# A nanobody against 6-carboxy-5,6,7,8-tetrahydropterin synthase

The starting design is a 120-residue nanobody that lays its three CDRs and some framework across strands, loops and a helix of bacterial 6-carboxy-5,6,7,8-tetrahydropterin synthase. Nothing here is measured; every structure and outcome is predicted.

Target sequence: MSTRIFRLTVDDHIMIAHSLQSPFFGPAQGLHGATLSIHATFERAGLDEHGVVMDIGEATGLLDQALAPLRYANLDERPEFEGTYSTTEKVIEHIAETLTSQLPEGHGLRALEVEAEEHPRARAEVRVELV

Starting design: DVQLVESGGGLVQPGGSLRLSCAASGDISIFIMVGWYRQAPGKQRELVATITSSGSTYYADSVKGRFTISRDNAKNTVYLQMNSLRPEDTAVYYCNAIELTGEYGFDFYWGQGTLVTVSS

Folding the sequences together gives this model.
Amino acid sequence: MSTRIFRLTVDDHIMIAHSLQSPFFGPAQGLHGATLSIHATFERAGLDEHGVVMDIGEATGLLDQALAPLRYANLDERPEFEGTYSTTEKVIEHIAETLTSQLPEGHGLRALEVEAEEHPRARAEVRVELV
Amino acid sequence: DVQLVESGGGLVQPGGSLRLSCAASGDISIFIMVGWYRQAPGKQRELVATITSSGSTYYADSVKGRFTISRDNAKNTVYLQMNSLRPEDTAVYYCNAIELTGEYGFDFYWGQGTLVTVSS
Repeated sequence: MSTRIFRLTVDDHIMIAHSLQSPFFGPAQGLHGATLSIHATFERAGLDEHGVVMDIGEATGLLDQALAPLRYANLDERPEFEGTYSTTEKVIEHIAETLTSQLPEGHGLRALEVEAEEHPRARAEVRVELV
Repeated sequence: DVQLVESGGGLVQPGGSLRLSCAASGDISIFIMVGWYRQAPGKQRELVATITSSGSTYYADSVKGRFTISRDNAKNTVYLQMNSLRPEDTAVYYCNAIELTGEYGFDFYWGQGTLVTVSS
């Protein structure tokens, strides 16, 4: 079966403050700010009845809602990261879980990916299989 | 420093309403985002609602449909209208404001809190 895979990516960013309190993290052990560029990708086998992966406005809105509680937050004070290090990977894992939970029934997507870039030379990403 | 002063807390019965106010000592238009947090005894402070300088709003799932955040720039005041109050809404409510300056790329400003008690 030759099925085309289509992907829609929407972008946003957040500014956070956090500390990663382990000697492993060196200078990041102190409270510091970070700006994370966030890319959310929705993946579908084929297109829907309107010829899209999903409505772009809906995708942008879902990402905005998932990011809203994190904007300008001190993650050290947030229950979502209690008991763990609020690393870039853990932040995008949380965002992906939120997006997954908010997907409409019958969305038709096969996967969701969230990527974060703190600076242009490195990025982290998480993929959630939806099927 | 900008001062935020909350008011409007008190004792109310379940199902009741309260309107909290957060008055700023300066022009609230400098804040990219303002909002309300709450802290119940023995719990971490949790986000309740935010409103951005452009008017976009966010609400925690636990309060959606019951609480409304708004701002009045002429009065340098942010409001939280709380309807259909439940005992689990009992907490100290704190006003928060964000300015895009400072050590972390932004600064947090906090009020002293106002107590809301929902009990019969």

Numbering is sequential along each chain, without an antibody scheme. The binder's Ile32, Met33, Ile98, Leu100 and Phe106 gather around target Tyr72, a loop residue. In CDR3, Phe106 and Phe108 cover the target strand from Met15 to Ala17, while Tyr58 of CDR2 rests on the target helix at Ala68 and Pro69. Each candidate mutates the current lead, initially this design.

## Ser53 to Asp, Ser56 to Arg

Ser53 to Asp with Ser56 to Arg is predicted to destabilize binding. Neither CDR2 serine holds a consistent contact, and the candidate cannot be placed reliably, so the contacts offer no explanation.

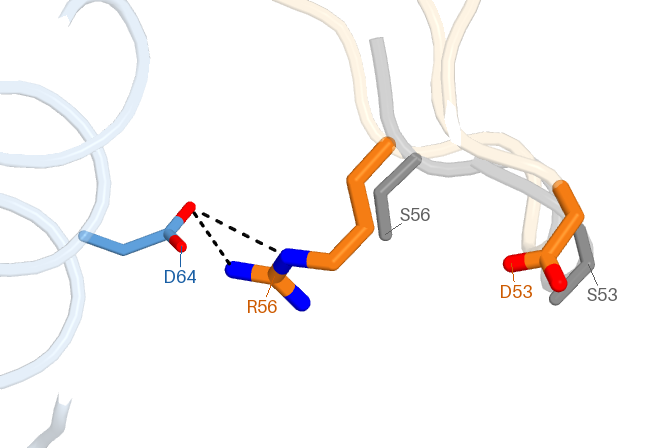
Ser56 to Arg and Ser53 to Asp with target Asp64, showing old side chains in gray, new ones in orange and target residues in blue. Throughout, dashed lines are the polar contacts of just the one model drawn; the text counts only contacts that most of the models share.

## Tyr58 to Arg, Gly105 to Thr

With Tyr58 to Arg and Gly105 to Thr, the modelled interaction is greatly weakened. Tyr58 covers target Ala68 and Pro69, whereas Gly105 in CDR3 only grazes target Met15. No dependable pose emerges; a charged side chain may suit that nonpolar helix patch poorly.

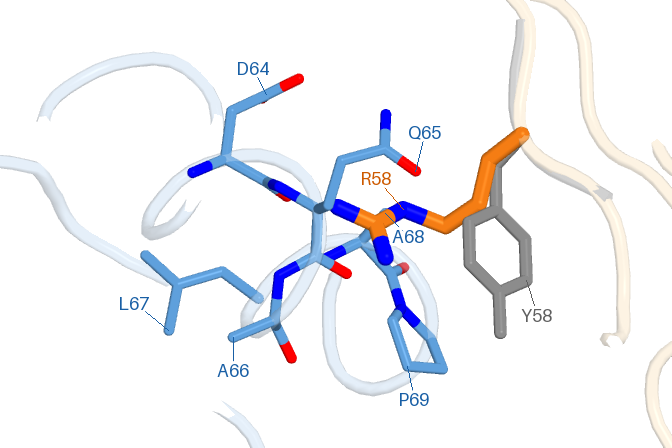
Tyr58 to Arg, overlaid on the earlier pose, with target Asp64 through Pro69.

## Ile32 to Val, Ser56 to Arg, Ile98 to Val, Tyr104 to Asp

The binder with these four mutations is predicted to outbind the current lead, and replaces it. Both smaller valines still meet target Tyr72. Arg56 gains salt bridges to target Asp12 and Asp64, despite the like charge of target Arg71 nearby. In CDR3, position 104 trades packing on target Leu31 and His32 for packing and a backbone-to-backbone hydrogen bond with target Gly33.

Elsewhere, binder Gln44 hydrogen-bonds to target Glu82, and binder Leu100 reaches target Met15. The new polar contacts plausibly help, but no single mutation can take the credit.

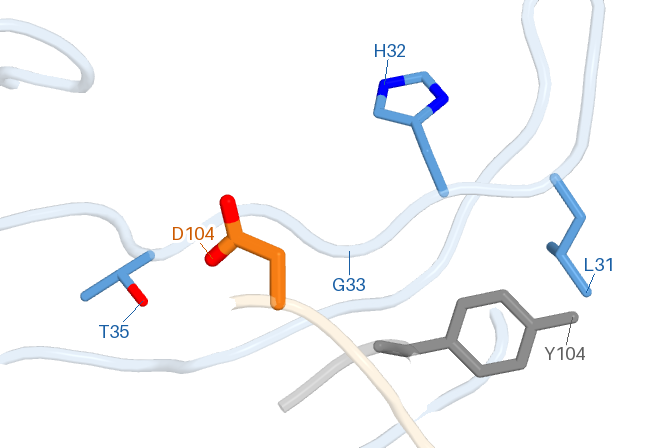
Tyr104 to Asp with target Leu31, His32, Gly33 and Thr35.

## Val32 to Tyr, Thr52 to Val, Tyr58 to Ala, Leu100 to Phe

This candidate's predicted affinity sinks far below the current lead's, and its placement is uncertain. Val32 and Leu100 both touch target Tyr72, which Thr52 only skims. Two added rings may crowd that site, while alanine at 58 removes the ring covering the target helix.

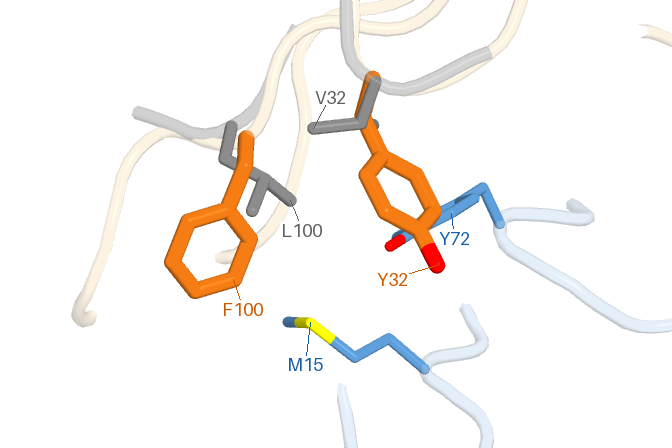
Val32 to Tyr and Leu100 to Phe, overlaid on the earlier pose, with target Met15 and Tyr72.

## Phe106 to Gly, Phe108 to Tyr

With Phe106 to Gly and Phe108 to Tyr, binding is expected to weaken sharply. Phe106 spans target Met15, Ile16, Ala17 and Tyr72, and Phe108 lies against target Ala17 and Asn74. Glycine probably leaves a hydrophobic gap, though there is no trustworthy pose to confirm it.

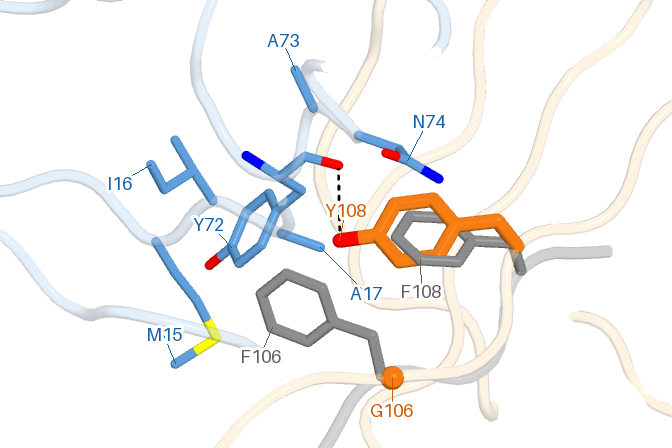
Phe108 to Tyr and Phe106 to Gly with target Met15 through Ala17 and Tyr72 through Asn74.

## Arg56 to Phe, Phe106 to Asp

Arg56 to Phe with Phe106 to Asp is computed to be strongly destabilizing for binding, and no convincing complex results. Phenylalanine cannot keep the salt bridges to target Asp12 and Asp64, and burying a carboxylate between target Met15 and Tyr72 is likely costly.

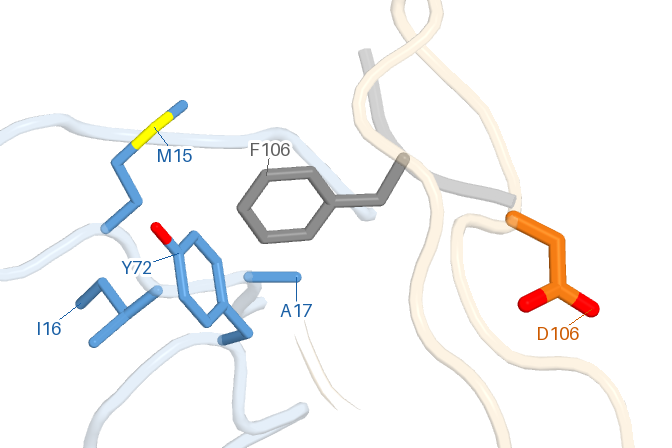
Phe106 to Asp, overlaid on the earlier pose, with target Met15, Ile16, Ala17 and Tyr72.

## Tyr58 to Arg, Leu100 to Met, Asp104 to Ser, Phe106 to Glu

In this candidate the predicted interaction is much weakened, with no reliable placement. Methionine could in principle retain leucine's hydrophobic contacts, and serine the backbone bond to target Gly33. The likelier culprits are the charges at 58 and 106, replacing rings that cover the target's helix and strand.

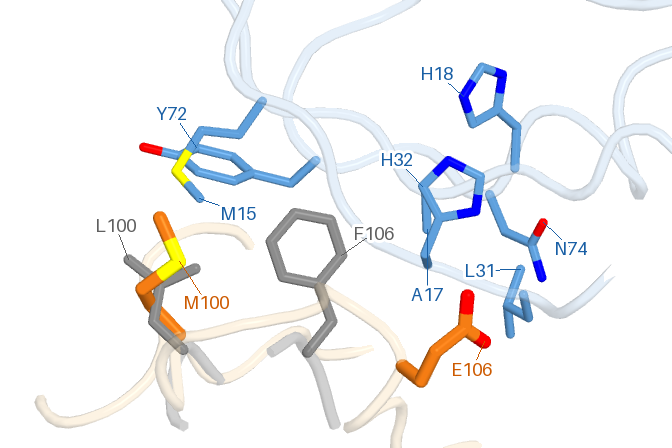
Leu100 to Met and Phe106 to Glu, overlaid on the earlier pose, with target residues including Met15, Ala17 and Tyr72.

## Val32 to Met, Met33 to Tyr

The binder with Val32 to Met and Met33 to Tyr is predicted to underperform the current lead by a wide margin. Both original CDR1 residues lean on target Tyr72. The bulkier pair may not fit, although the pose is too uncertain to show a clash.

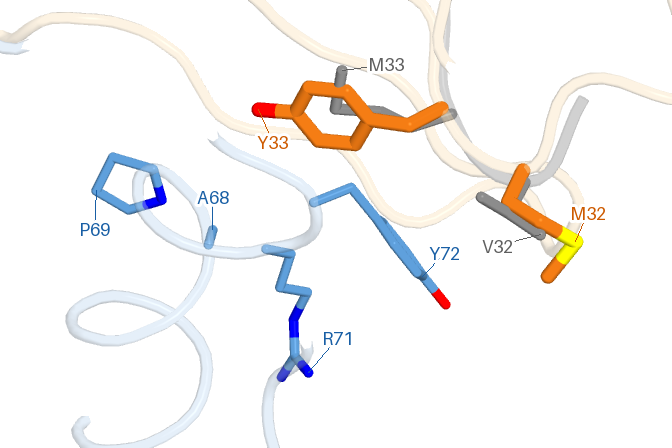
Met33 to Tyr and Val32 to Met with target Ala68, Pro69, Arg71 and Tyr72.

## Tyr58 to Ser, Val98 to Leu

With Tyr58 to Ser and Val98 to Leu, computed affinity falls far below the current lead's, and the binder finds no clear orientation. Serine is probably too short to cover target Ala68 and Pro69, and leucine changes the shape presented to target Tyr72. Either could be responsible.

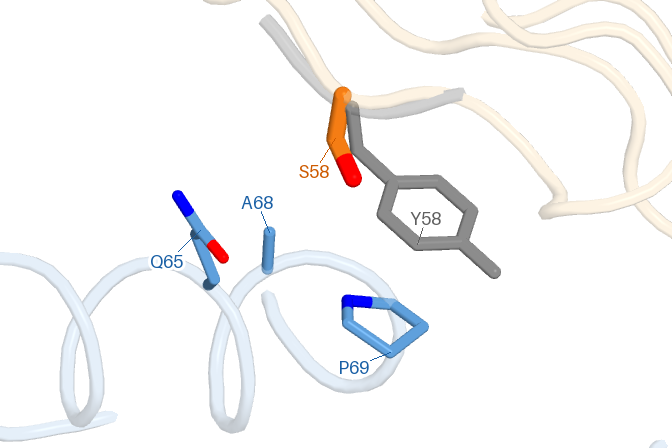
Tyr58 to Ser, overlaid on the earlier pose, with target Gln65, Ala68 and Pro69.

## Thr52 to Val, Arg56 to Tyr

When Thr52 to Val and Arg56 to Tyr are applied, binding is expected to weaken. Val52 turns a glancing contact with target Tyr72 into packing, and binder Asp104 gains a hydrogen bond to target Thr35. Tyr56, however, finds no lasting partner, and losing the salt bridges seems to outweigh those gains.

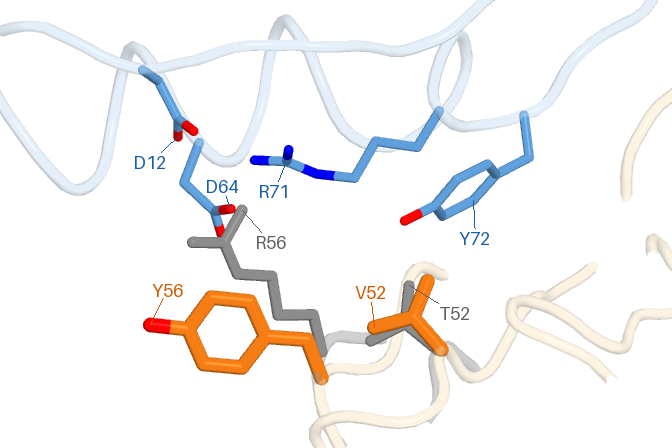
Arg56 to Tyr and Thr52 to Val with target Asp12, Asp64, Arg71 and Tyr72.

## Thr50 to Met, Phe106 to Val

Thr50 to Met with Phe106 to Val is predicted to destabilize binding severely. In CDR2, position 50 goes from brushing target Ala68 to lying against target Arg71. Val106 keeps target Met15 but loses Ile16, Ala17 and Tyr72, suggesting it is too short. Binder Leu100 and Asp104 also stop packing against target Tyr72 and Gly33, respectively.

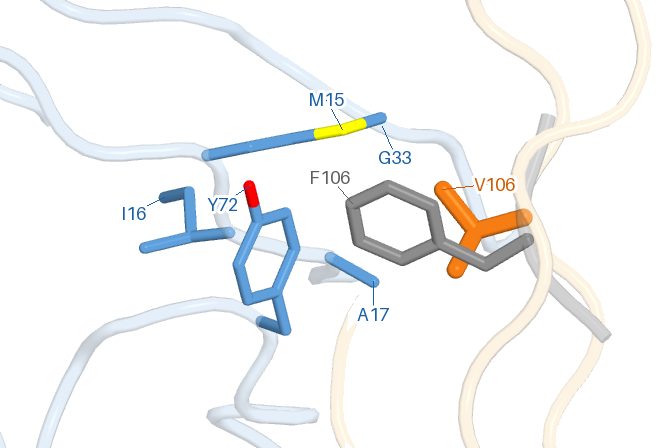
Phe106 to Val with target Met15, Ile16, Ala17, Gly33 and Tyr72.

## Thr52 to Leu, Phe106 to Met

With Thr52 to Leu and Phe106 to Met, the modelled interaction is strengthened, and both are carried forward. Leu52 settles against target Tyr72, while the long, flexible Met106 keeps all of phenylalanine's partners. Binder Asp104 exchanges its backbone bond to target Gly33 for a hydrogen bond to target Thr35. Fuller burial of target Tyr72 may explain the gain.

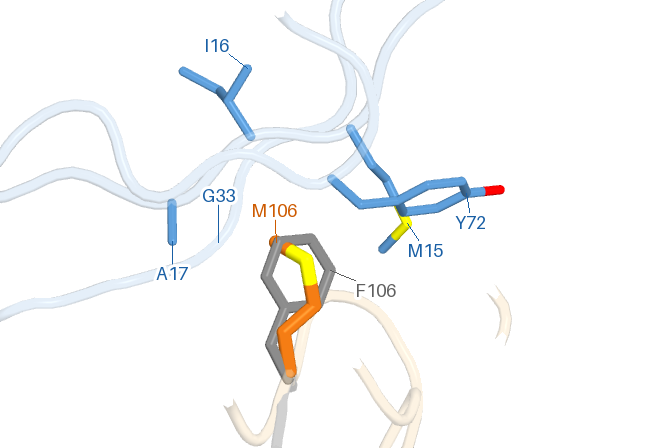
Phe106 to Met with target Met15, Ile16, Ala17, Gly33 and Tyr72.

## Val98 to Leu, Glu103 to Tyr

The binder with Val98 to Leu and Glu103 to Tyr is predicted to trail far behind the current lead. Tyr103 lacks glutamate's faint contact with target Met15. Leu98 still meets target Tyr72, now joined by binder Phe108, but binder Leu100 loses that contact and Asp104 leaves target Gly33 and Thr35. Leucine, branched differently from valine and isoleucine, may disturb CDR3, though it is not tested alone.

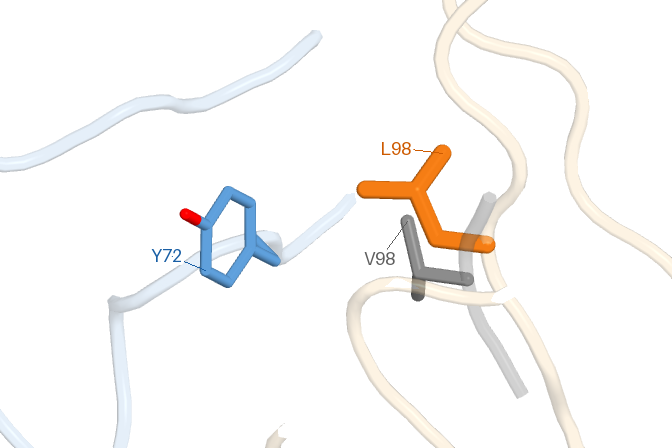
Val98 to Leu with target Tyr72.

## Val32 to Leu, Leu100 to Pro

With Val32 to Leu and Leu100 to Pro, predicted affinity stays about level with the current lead's, and neither is kept. Leu32 remains on target Tyr72, while Pro100 gives up target Met15 and Tyr72. A new hydrogen bond from binder Trp110 to target Glu77 may compensate.

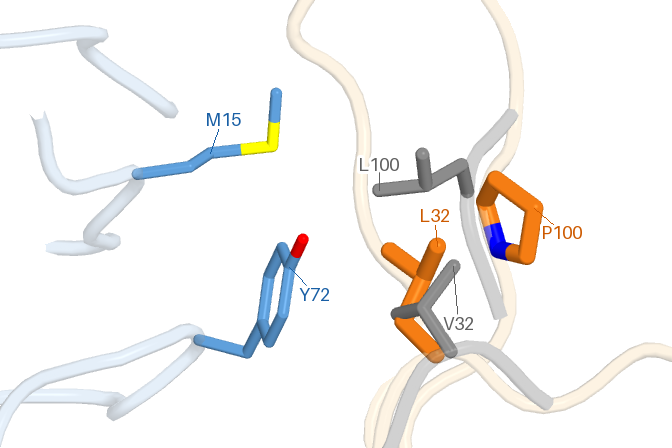
Val32 to Leu and Leu100 to Pro with target Met15 and Tyr72.

## Met33 to Phe, Arg56 to Thr

When Met33 to Phe and Arg56 to Thr are applied, binding is expected to weaken greatly. The binder shifts, and position 33 moves from target Tyr72 to target Met15. Thr56 loses arginine's salt bridge to target Asp64. Both the added bulk and the lost charge could contribute.

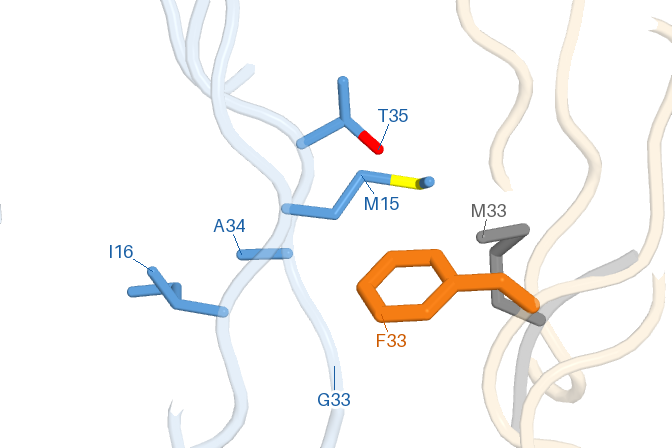
Met33 to Phe, with the old binder overlaid on the new pose, and target Met15, Ile16 and Gly33 through Thr35.

## Met33 to Leu, Gly105 to Glu

Met33 to Leu with Gly105 to Glu is predicted to stabilize binding, and this candidate becomes the current lead. Leucine touches target Tyr72 as methionine does, and position 105 has no consistent partner before or after. The contacts do not explain the gain.

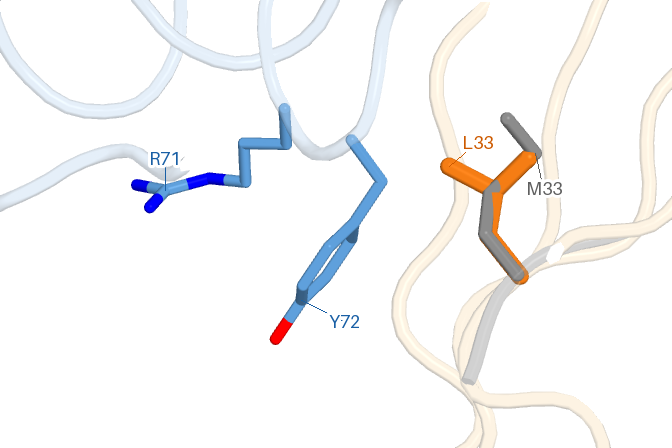
Met33 to Leu with target Arg71 and Tyr72.

## What this target wants from a binder

That last candidate is the best overall, predicted to bind far better than the start. It carries Ile32 to Val, Met33 to Leu, Thr52 to Leu, Ser56 to Arg, Ile98 to Val, Tyr104 to Asp, Gly105 to Glu and Phe106 to Met, and its interface is confidently modelled.

Final design: DVQLVESGGGLVQPGGSLRLSCAASGDISIFVLVGWYRQAPGKQRELVATILSSGRTYYADSVKGRFTISRDNAKNTVYLQMNSLRPEDTAVYYCNAVELTGEDEMDFYWGQGTLVTVSS

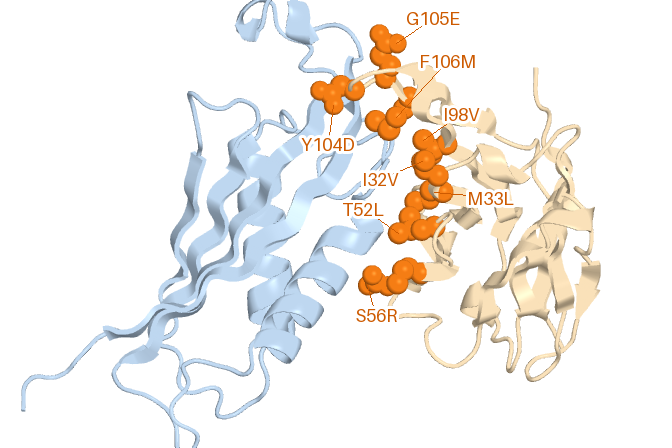
The final complex, with the target pale blue, the binder pale orange and side chains that differ from the start as orange spheres.

The predictions favor an aliphatic collar around target Tyr72, built from binder Val32, Leu33, Leu52, Val98 and the apparently more dispensable Leu100. They favor a long hydrophobic side chain at 106, methionine or phenylalanine, bridging that tyrosine and the target's Met15 to Ala17 strand, with binder Phe108 alongside. Around this core, they favor Tyr58 on target Ala68 and Pro69, Arg56 paired with target Asp64, and Asp104 hydrogen-bonded to target Thr35. Framework Gln44, Leu47 and Trp110 add contacts along the target loop from Glu77 to Glu82.

Because mutations always come in groups, the cautions are inferences. The predictions disfavor aromatics at binder positions 32 and 33, leucine at 98, short or acidic residues at 106, and giving up either Arg56 or Tyr58.